The target is a DUF6287 domain-containing protein from Streptococcus.

Target sequence: MASEQTSSGDLNIDQILNGDYTSLAGTWKNGRGQTFEFSDEGMLEGMNISSPRESSYGTVTLACGAANGAPGGFAIEVYPTGVKNPKGDHSDSSQTRLIAGQQFIDFPAEAYYYRE

Starting antibody Fv, with heavy (HC) and light (LC) chains each numbered sequentially: VH: DVQLQESGPSLVKPSQTLSLTCSVTGDSIKRKSWSWIRKFPGNRLEYMGYVISKGDTHYNPSLKSRISITRDTSKNQYYLDLNSVTTEDTATYYCANENLDYWGQGTLVTVSA VL: DIVLTQSPATLSVTPGNSVSLSCRASQSVIMFLHWYQQKSHESPRLLIKAASERVSGIPSRFSGSGSGTDFTLSINSVETEDFGMYFCQQDFNDEYTFGGGTKLEIK

A model of the two together, with the target as the first chain:
């Protein structure tokens, strides 16, 4: 694999779709100060990440549930650079970013998570 | 586009092992996940399990003691083995990719003495 | 496991009318709920993914809505080619389950 990236987004969408979440690794922070801390393997503590699915507009949706199988959880939508939220996009789409929630809607700018 | 095709016997006796093959073209089974689903008489669908890109499997708990899903990446094929079948395993068996957006044509397997 | 209950079991409709098909989950699946059509002698066909996203090539008369536990597939102006079985399916966690289906038939 090539070792160099030339953009602010270093996600590997093909790997994520194949269940390899390592390109998510690191800290992501939104404008409200909330964070996601992904391990080197791309996992969240106490959570399972599963069911990667590509949207019709170029994002990937991930299911995030409790690792012990308890009900509840949230979805993460992964936005590659240049891909916009079709319901309205107040984010900086020149960067890779994440959104989390129970539905995907028009989110305010501060809701989007960017790499730290 | 991805194409999947099931093959195997259409008749299996009770207590035997049901064995099916899914042949995949248009994508490599080394990548992504690959599933088996069955449809019973009466139109009930049951997800049976899948094999992922690393070769690991996930099985429906109701089948876990009897099911095995394996693959041969050199042939681009993956397989279903269902042990100790009964007449209640009579169904149309489908292979599909993980997201279930590409399905095989289905093969009817009858379990009968 | 997560049980999906579809209603009604059978829906009789005259072509040109609109219908709604219900799928209820026994616990929240967020938006990880997908809709399939299966016509006689065919394999299932994905219509709607992630509750509301129409798959490329699916006619615009199909739409999905809902989140959490209550989901709806709507078909505006049913066409004769739409008759058949409709299934919901969830993949929120490692457990993948299908609903019991709704048969859409000509009145």
């Amino acid at each position: 694999m090539a070792s160099e990236q030339t953009s602010s987004g270093d996600l590997n969408i093909d790997q994520i779709l194949n269940g390899d979440y390592t390109s998510l690794a690191g800290t992501w922070k939104n404008g409200r100060g909330q964070t996601f801390e992904f391990s080197d393997e791309g996992m969240l503590e106490g959570m399972n990440i599963s069911s990667p699915r590509e949207s019709s507009y170029g994002t990937v949706t991930l299911a995030c549930g409790a690792a012990n199988g308890a009900p509840g959880g949230f979805a993460i939508e992964v936005y590659p650079t240049g891909v916009k939220n079709p319901k309205g996009d107040h984010s900086d789409s020149s960067q890779t970013r994440l959104i989390a929630g129970q539905q995907f809607i028009d989110f305010p700018a501060e809701a989007y998570y960017y790499r730290e | 586009d991805v194409q999947l095709q099931e093959s195997g016997p259409s008749l299996v006796k009770p207590s035997q092992t049901l064995s099916l093959t899914c042949s995949v073209t248009g994508d490599s089974i080394k990548r992504k996940s690959w599933s088996w689903i069955r449809k019973f008489p009466g139109n009930r669908l049951e997800y049976m399990g899948y094999v992922i890109s690393k070769g690991d499997t996930h099985y429906n708990p109701s089948l876990k003691s009897r099911i095995s899903i394996t693959r041969d990446t050199s042939k681009n094929q993956y397989y279903l083995d269902l042990n100790s079948v009964t007449t209640e395993d009579t169904a149309t068996y489908y292979c599909a990719n993980e997201n279930l957006d590409y399905w095989g044509q289905g093969t009817l397997v009858t379990v009968s003495a | 496991d997560i049980v999906l209950t579809q209603s009604p079991a059978t829906l009789s409709v005259t072509p040109g009318n609109s219908v709604s098909l219900s799928c209820r989950a026994s616990q929240s699946v967020i938006m990880f709920l997908h809709w399939y059509q299966q016509k006689s002698h065919e394999s299932p066909r994905l219509l709607i993914k992630a509750a509301s996203e129409r798959v490329s090539g699916i006619p615009s008369r199909f739409s999905g809505s809902g989140s959490g536990t209550d989901f709806t597939l709507s078909i505006n102006s049913v066409e004769t080619e739409d008759f058949g079985m409709y299934f919901c399916q969830q993949d929120f966690n490692d457990e993948y389950t299908f609903g019991g289906g709704t048969k859409l038939e000509i009145k």

Every structure and binding outcome here comes from a model's prediction, and none from a laboratory measurement.

## Round 1: LC 32 and 49

We begin with LC p.Phe32Tyr/p.Lys49Gln, which is far inferior to the starting design by the score. Beforehand, LC Phe32 in CDR-L1 rests against target Thr61, Leu62, Ala63 and Ala75. Framework LC Lys49 lies along target Arg53 and Ser55 and hydrogen-bonds to the backbone of Glu54.

The variant cannot be placed reliably on the target. An added hydroxyl may crowd the aromatic site, or the lysine's charge may be missed. The start remains our working design.

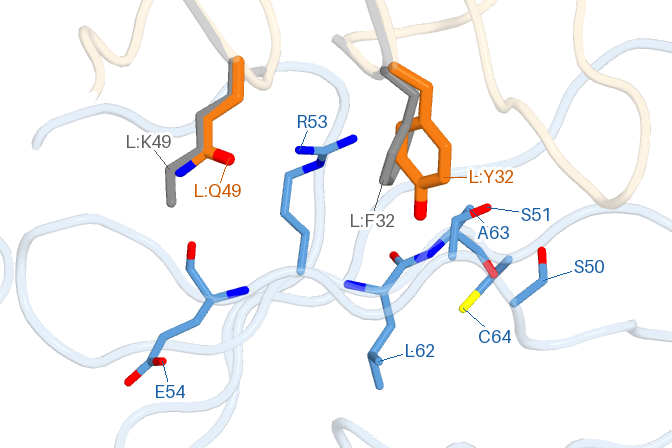
LC p.Phe32Tyr/p.Lys49Gln is overlaid on the earlier pose near target Arg53, Glu54, Leu62 and Ala63, with old side chains gray, new ones orange and target residues blue. In every panel, a dashed line is a polar contact in that particular model; the text goes by what most predictions agree on, which may be fewer bonds.

## Round 2: HC 33 and LC 53

HC p.Ser33Asn/LC p.Glu53Asp outperforms the working design in silico by a wide margin, and we keep both replacements. HC 33, in CDR-H1, has no stable contact before or after. In CDR-L2, LC Asp53 preserves the glutamate's hydrogen bonds to the side chain and backbone of target Ser56, and leans on Ser56 where the glutamate leans on Ser55.

Elsewhere, LC Ile30 gains contact with target Gly73 and Phe74, while LC Phe92 loses a backbone hydrogen bond to target Ser50. The shorter acid may let the light chain settle closer, though we cannot separate the two replacements.

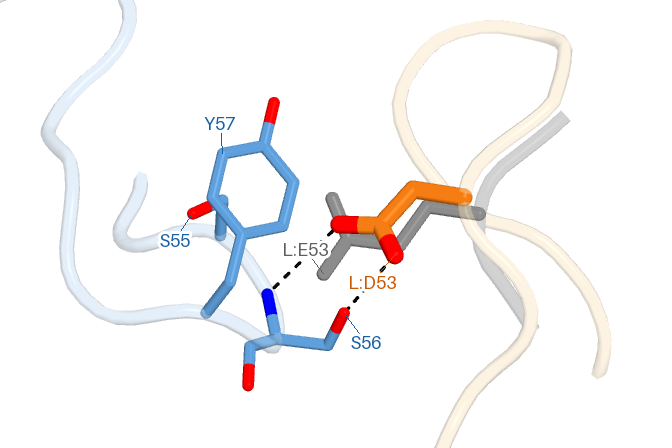
LC p.Glu53Asp is shown beside target Ser55, Ser56 and Tyr57.

## Round 3: HC 99 and LC 93

Next comes HC p.Asn99Asp/LC p.Asn93Asp, which underperforms in silico and is dropped. HC Asn99, in CDR-H3, hydrogen-bonds to the backbone of target Pro52 and, through its own backbone, to target Arg53. Aspartate still touches Arg53 but loses both bonds. In CDR-L3, LC 93 gives up its faint contact with target Ser50, Ser51 and Gly65.

An acid beside an arginine sounds attractive. But aspartate lacks the amide's hydrogen-bond donor, and that may matter more here.

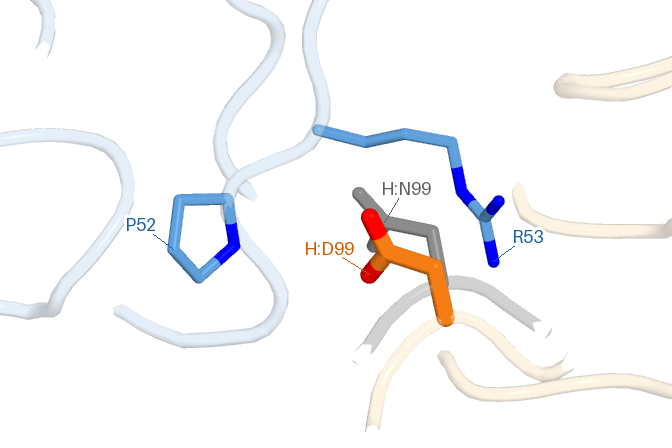
HC p.Asn99Asp appears with target Pro52 and Arg53.

## Round 4: LC 91 and 94

With LC p.Asp91Gly/p.Asp94Pro, the result is far inferior by the score. Both CDR-L3 aspartates hydrogen-bond to target Ser51 in the working design, LC Asp91 through its backbone, and LC Asp91 also forms a salt bridge with target Arg53.

No dependable complex emerges for the variant. Losing the charge pair is a plausible cause, but glycine loosens a backbone and proline constrains it, so the loop's shape may suffer too.

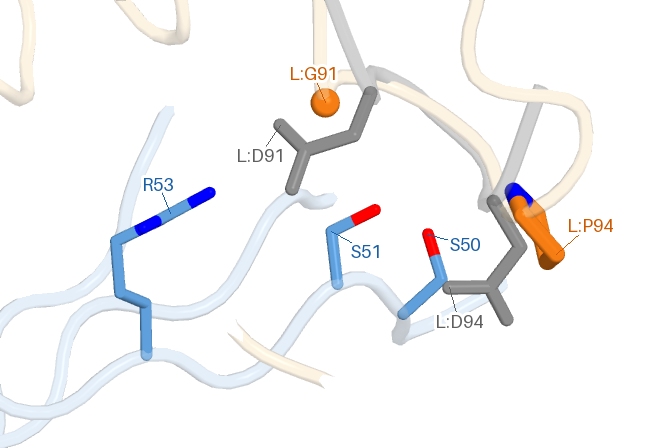
LC p.Asp91Gly/p.Asp94Pro is overlaid on the earlier pose beside target Ser50, Ser51 and Arg53.

## Round 5: LC 31 and 54

LC p.Met31Leu/p.Arg54Leu is superior by the score and becomes the working design. In CDR-L1, LC Leu31 sits against target Ala75, Gln103 and Phe104, just as methionine does. In CDR-L2, LC 54 only grazes target Ser56 with either side chain.

So the contacts don't explain the gain. A less flexible hydrophobic residue might suit the patch around target Phe104, but either replacement could be responsible.

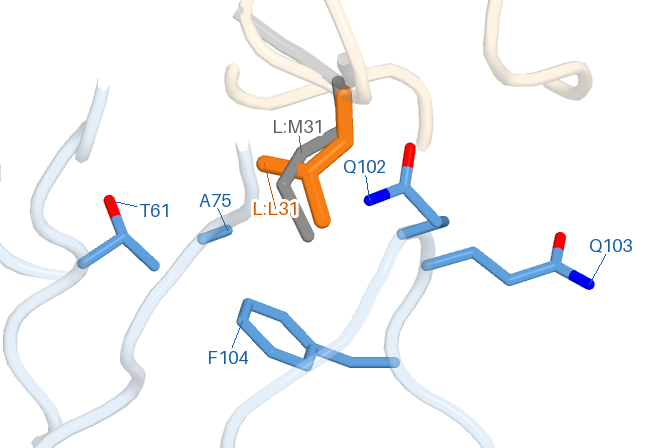
LC p.Met31Leu is shown among target Thr61, Ala75, Gln103 and Phe104.

## Round 6: LC 30 and 49

Now take LC p.Ile30Leu/p.Lys49His, which underperforms heavily in silico. LC Ile30, in CDR-L1, normally fits against target Gly73, Phe74 and Gln102, while LC Lys49 spans target Arg53 to Ser55.

The model finds no convincing placement for this variant. Leucine moves the side chain's branch point, and histidine is shorter than lysine and mostly neutral, so either could spoil the fit. Both replacements of LC Lys49 so far accompany large losses, though neither is tested alone.

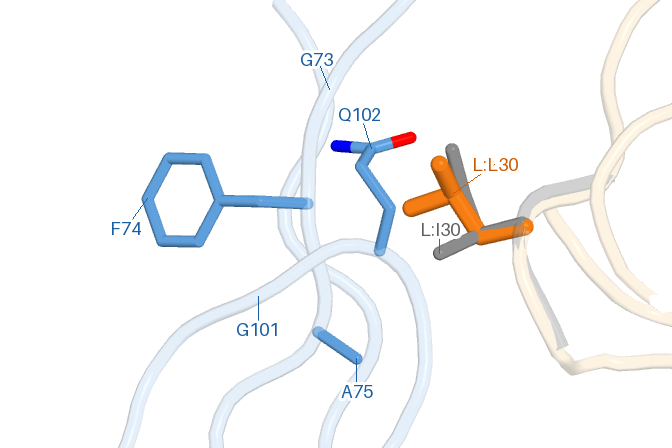
LC p.Ile30Leu is superimposed on the earlier pose near target Gly73, Phe74 and Gln102.

## Round 7: LC 31 and 53

By the score, LC p.Leu31Met/p.Asp53Ser is far inferior to the working design. It alters the residue facing target Ala75, Gln103 and Phe104, and removes the acid that hydrogen-bonds to target Ser56. The resulting complex is too uncertain to read.

We have already seen methionine at LC 31 in a well-defined interface, so suspicion falls on LC Ser53. Its small hydroxyl probably cannot reproduce the carboxylate's bonds.

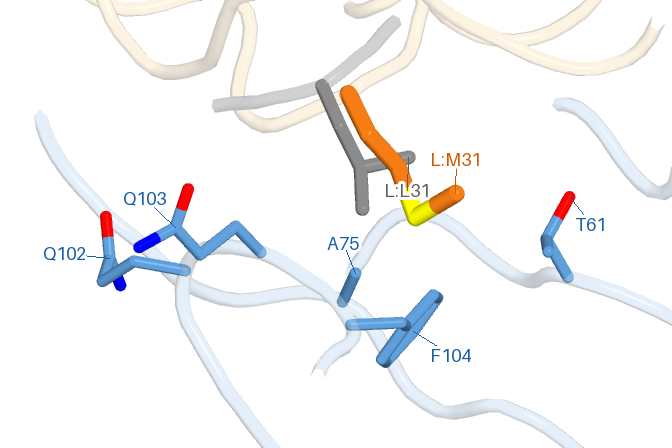
LC p.Leu31Met is overlaid on the earlier pose with target Ala75, Gln103 and Phe104.

## Round 8: LC 34 and 92

LC p.His34Tyr/p.Phe92His underperforms sharply in silico. LC His34, in CDR-L1, lies against target Arg53 and hydrogen-bonds to it, whereas tyrosine hardly meets it. LC Phe92, in CDR-L3, covers target Ala63, Cys64 and Gly72, whereas the more polar histidine only skims that area.

Target Arg53 also loses its backbone bond from HC Asn99 and its contact with LC Lys49. A new hydrogen bond from LC Tyr96 to that arginine, and contact between LC Asp53 and target Tyr57, apparently do not compensate.

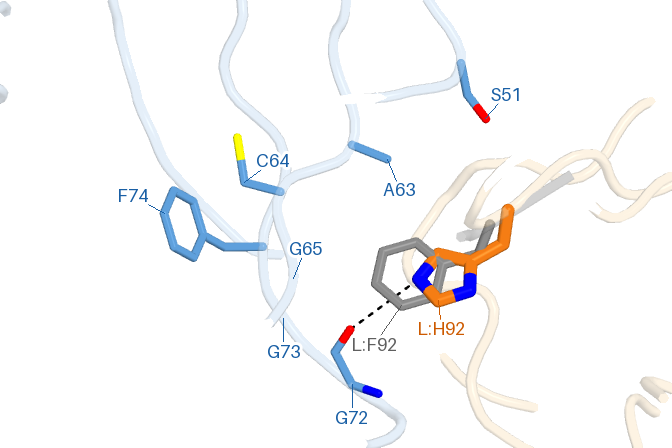
LC p.Phe92His is shown with target Ser51, Ala63, Cys64 and Gly72.

## Round 9: LC 91 and 93

The pair LC p.Asp91Asn/p.Asn93Gly proves greatly inferior by the score, with no trustworthy bound arrangement. In the working design, LC Asn93 merely brushes target Ser50, while LC Asp91 makes the salt bridge to target Arg53.

Asparagine keeps roughly the aspartate's shape without its charge, which suggests that the charge matters. Extra flexibility from the glycine could also contribute.

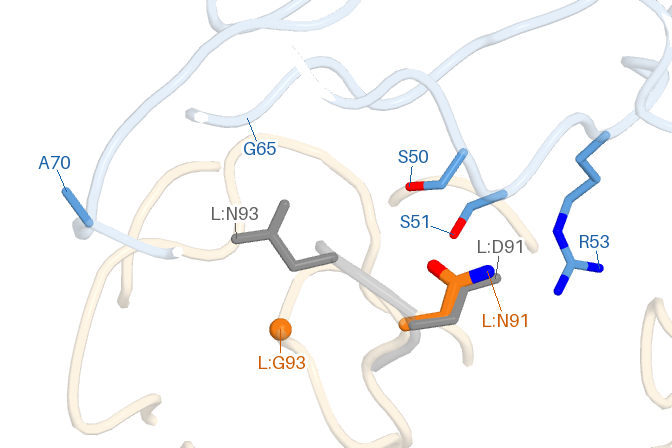
LC p.Asp91Asn/p.Asn93Gly is superimposed on the earlier pose near target Ser50, Ser51 and Arg53.

## Round 10: LC 30 and 34

In silico, LC p.Ile30Asn/p.His34Trp underperforms by a large margin. The model cannot settle on a complex, so we reason from the old contacts. Asparagine puts a polar amide where LC Ile30 meets target Gly73, Phe74 and Gln102. Tryptophan puts a much bigger ring where LC His34 bonds to target Arg53. Like tyrosine before it, it may be too bulky there.

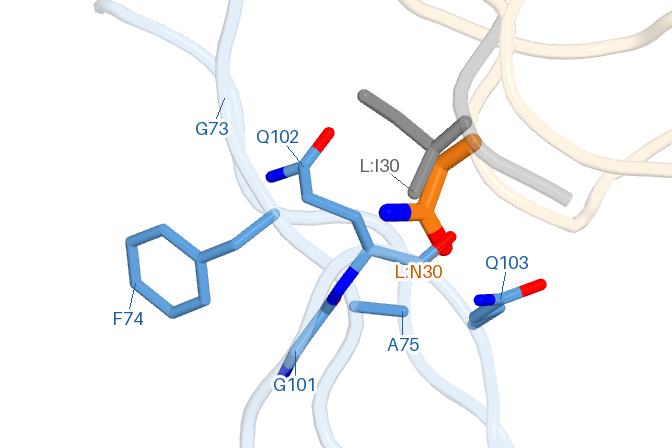
LC p.Ile30Asn is overlaid on the earlier pose beside target Gly73, Phe74 and Gln102.

## Round 11: HC 98 and LC 31

HC p.Glu98Met/LC p.Leu31Ile outperforms the working design in silico, and both replacements carry forward. In CDR-H3, HC Glu98 lightly touches target Leu17 and Pro52, and methionine brushes only Pro52. LC Ile31 keeps the leucine's target partners, Ala75, Gln103 and Phe104.

LC Asp91 gains packing against target Ser51, while LC Asp53 loses target Ser55 and LC Ser67 loses target Gln103. These shifts offer no clear explanation. Isoleucine may fit better, or removing an acid with no charged target partner may help.

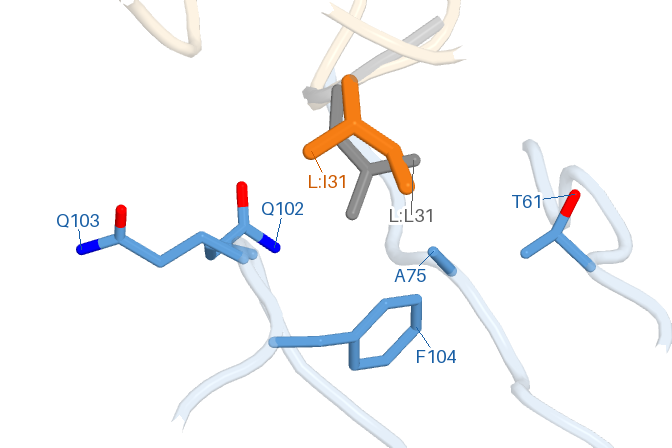
LC p.Leu31Ile appears among target Ala75, Gln103 and Phe104.

## Round 12: LC 30 and 31

Changing two neighbors, LC p.Ile30Tyr/p.Ile31Pro, gives a design far inferior by the score. LC Tyr30 keeps target Gln102 but trades Gly73 and Phe74 for Gln103 and Phe104. LC Pro31 retains target Ala75 and Phe104 and loses Gln103.

Meanwhile, LC Phe32 picks up target Ser51, and LC Phe92 leaves target Cys64. The loop still touches the target, but a large ring beside a rigid proline probably distorts its fit.

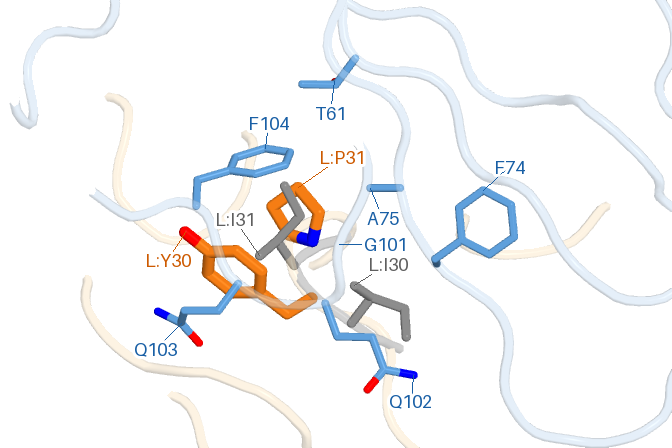
LC p.Ile30Tyr/p.Ile31Pro is shown with target Phe74, Ala75, Gln102, Gln103 and Phe104.

## Round 13: LC 53 and 92

LC p.Asp53Tyr/p.Phe92Trp underperforms severely in silico. In the working design, LC Asp53 hydrogen-bonds to target Ser56, and LC Phe92 rests on target Ala63 and Cys64, its backbone again bonded to target Ser50.

The variant has no reliable placement. Both side chains grow and the carboxylate disappears, so crowding and lost hydrogen bonds are both reasonable guesses.

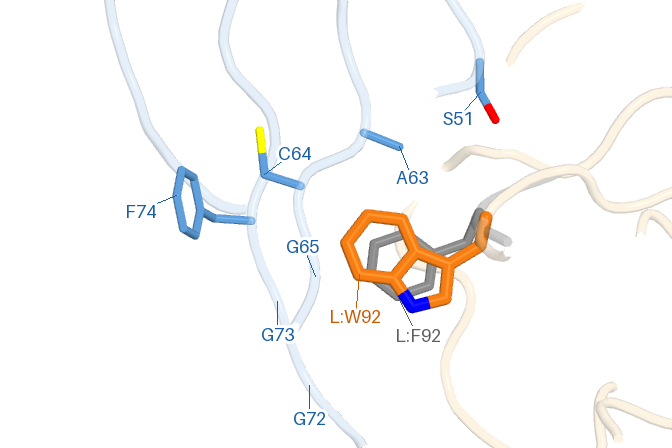
LC p.Phe92Trp appears beside target Ser51, Ala63 and Cys64.

## Round 14: HC 31 and 99

HC p.Arg31Ile/p.Asn99Arg is about level by the score, and the working design stays. HC 31, in CDR-H1, bonds to target Asn18 through its backbone, which isoleucine does too.

HC Arg99 loses the bond to target Pro52 but keeps its packing and backbone bond with target Arg53. It also touches and hydrogen-bonds to target Ser51, against which LC Asp91 stops packing. This looks like an even trade, whereas aspartate at HC 99 loses bonds and gains none.

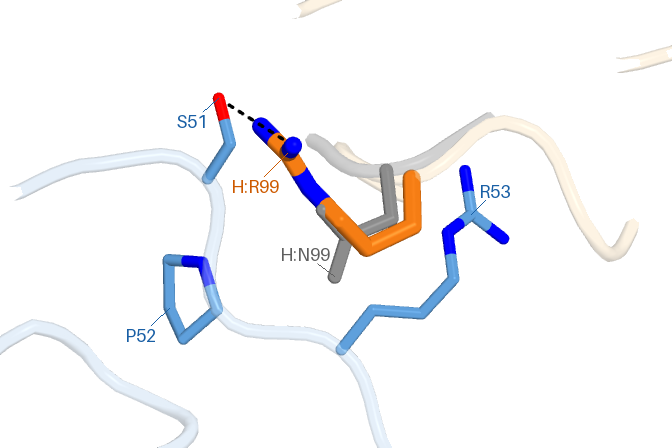
HC p.Asn99Arg is shown with target Ser51, Pro52 and Arg53.

## Round 15: HC 98 and LC 91

Two glycines, HC p.Met98Gly/LC p.Asp91Gly, leave the design far inferior by the score and without a credible complex. HC Met98 has only a glancing contact with target Pro52, but LC Asp91 engages target Ser51 and Arg53.

Every variant lacking that aspartate fares this way. Each carries a second replacement, yet the pattern points toward the salt bridge.

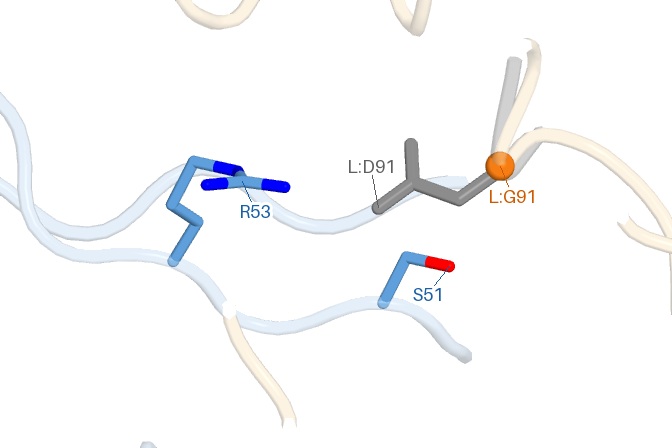
LC p.Asp91Gly is overlaid on the earlier pose near target Ser51 and Arg53.

## Round 16: LC 53 and 92 revisited

LC p.Asp53Ser/p.Phe92Trp greatly underperforms the working design in silico. LC Ser53 loses the bonds to target Ser56 and finds no lasting partner. LC Trp92 gives up target Ser50, Ala63 and Cys64, and just grazes Ser51.

The whole antibody shifts, taking LC Ile30 off target Gly73 and Phe74 and breaking the bond from HC Asn99 to target Pro52. One or both of the replaced residues probably help hold the binder in register.

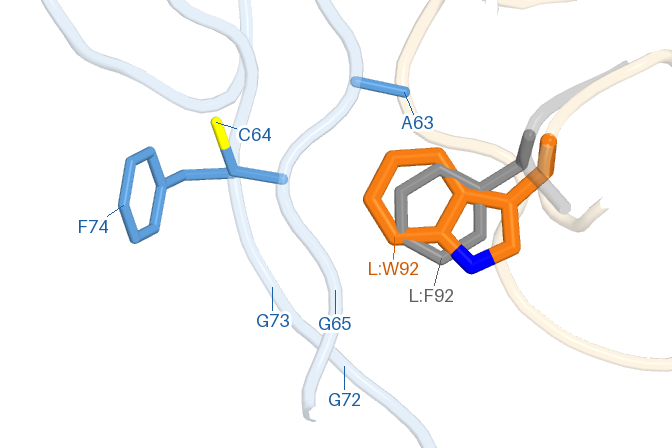
LC p.Phe92Trp is shown near target Ala63, Cys64, Gly72 and Phe74.

## Round 17: HC 53 and LC 92

HC p.Ser53His/LC p.Phe92Val is inferior by the score. In CDR-H2, HC 53 loses a marginal contact with target Asn18. LC Val92 only brushes target Ser50, Ser51 and Ala63, without the phenylalanine's packing or backbone bond.

LC Ser67 regains target Gln103, while LC Asp91 stops packing against target Ser51. Valine is hydrophobic, but it seems too small to cover the ring's site.

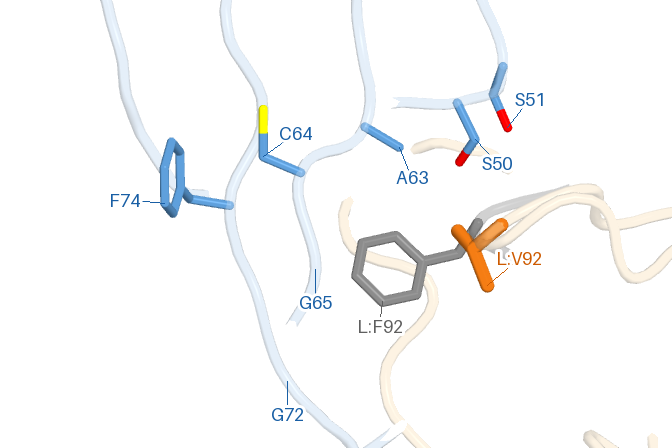
LC p.Phe92Val appears with target Ser50, Ser51, Ala63 and Cys64.

## Round 18: LC 31 and 32

With LC p.Ile31Leu/p.Phe32His, the design underperforms by a wide margin in silico. LC Leu31 keeps target Gln103 and Phe104 but loses Ala75. LC His32 keeps target Ala63 and Ala75, loses Leu62, and adds a hydrogen bond to the Ala63 backbone.

Leucine at LC 31 belongs to an earlier working design, so histidine is the likelier cause. A new hydrogen bond need not repay lost hydrophobic packing.

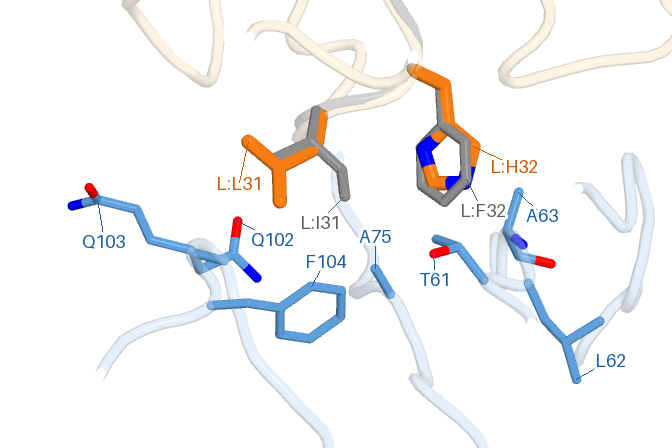
LC p.Ile31Leu/p.Phe32His is shown among target Leu62, Ala63, Ala75 and Phe104.

## What this target wants

The best design overall comes from round 11. It is far superior to the start by the score, and its interface is predicted with confidence. It carries HC p.Ser33Asn/p.Glu98Met and LC p.Met31Ile/p.Glu53Asp/p.Arg54Leu.

Final design: VH: DVQLQESGPSLVKPSQTLSLTCSVTGDSIKRKNWSWIRKFPGNRLEYMGYVISKGDTHYNPSLKSRISITRDTSKNQYYLDLNSVTTEDTATYYCANMNLDYWGQGTLVTVSA VL: DIVLTQSPATLSVTPGNSVSLSCRASQSVIIFLHWYQQKSHESPRLLIKAASDLVSGIPSRFSGSGSGTDFTLSINSVETEDFGMYFCQQDFNDEYTFGGGTKLEIK

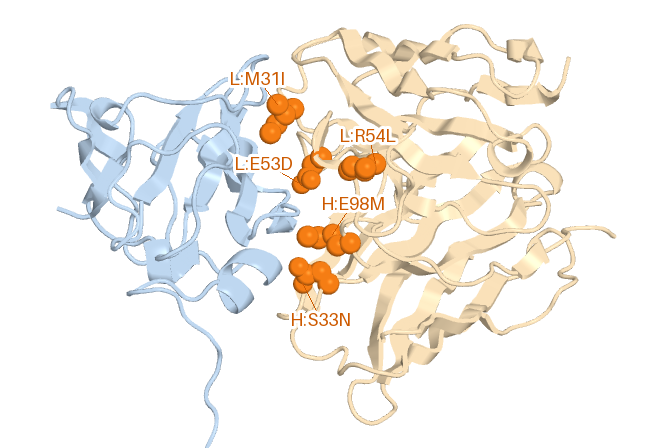
The final complex is shown with the target pale blue, the binder pale orange and side chains that differ from the start as orange spheres.

So what do we take away? Because the replacements come in pairs, our lessons about single positions are inferences. First, the predictions favor surrounding target Arg53, with an acid at LC 91, a compact histidine at LC 34 and lysine at LC 49. HC Asp101 adds another salt bridge in the final model. HC 99 contributes a backbone bond, which both asparagine and arginine preserve.

Second, they favor well-fitted hydrophobic side chains. That means isoleucine at LC 30 against target Gly73, Phe74 and Gln102, and an aliphatic residue at LC 31, isoleucine in the best design, against target Ala75, Gln103 and Phe104. Phenylalanines at LC 32 and 92 cover target Leu62 to Cys64. Third, they favor an acid at LC 53, aspartate in the best design, hydrogen-bonding to target Ser56.

For predicted binding, the things to avoid are removing the acids at LC 53 and 91, replacing LC Lys49, enlarging LC 34, reshaping LC 30, putting proline at LC 31, and exchanging either phenylalanine for something more polar, smaller or larger.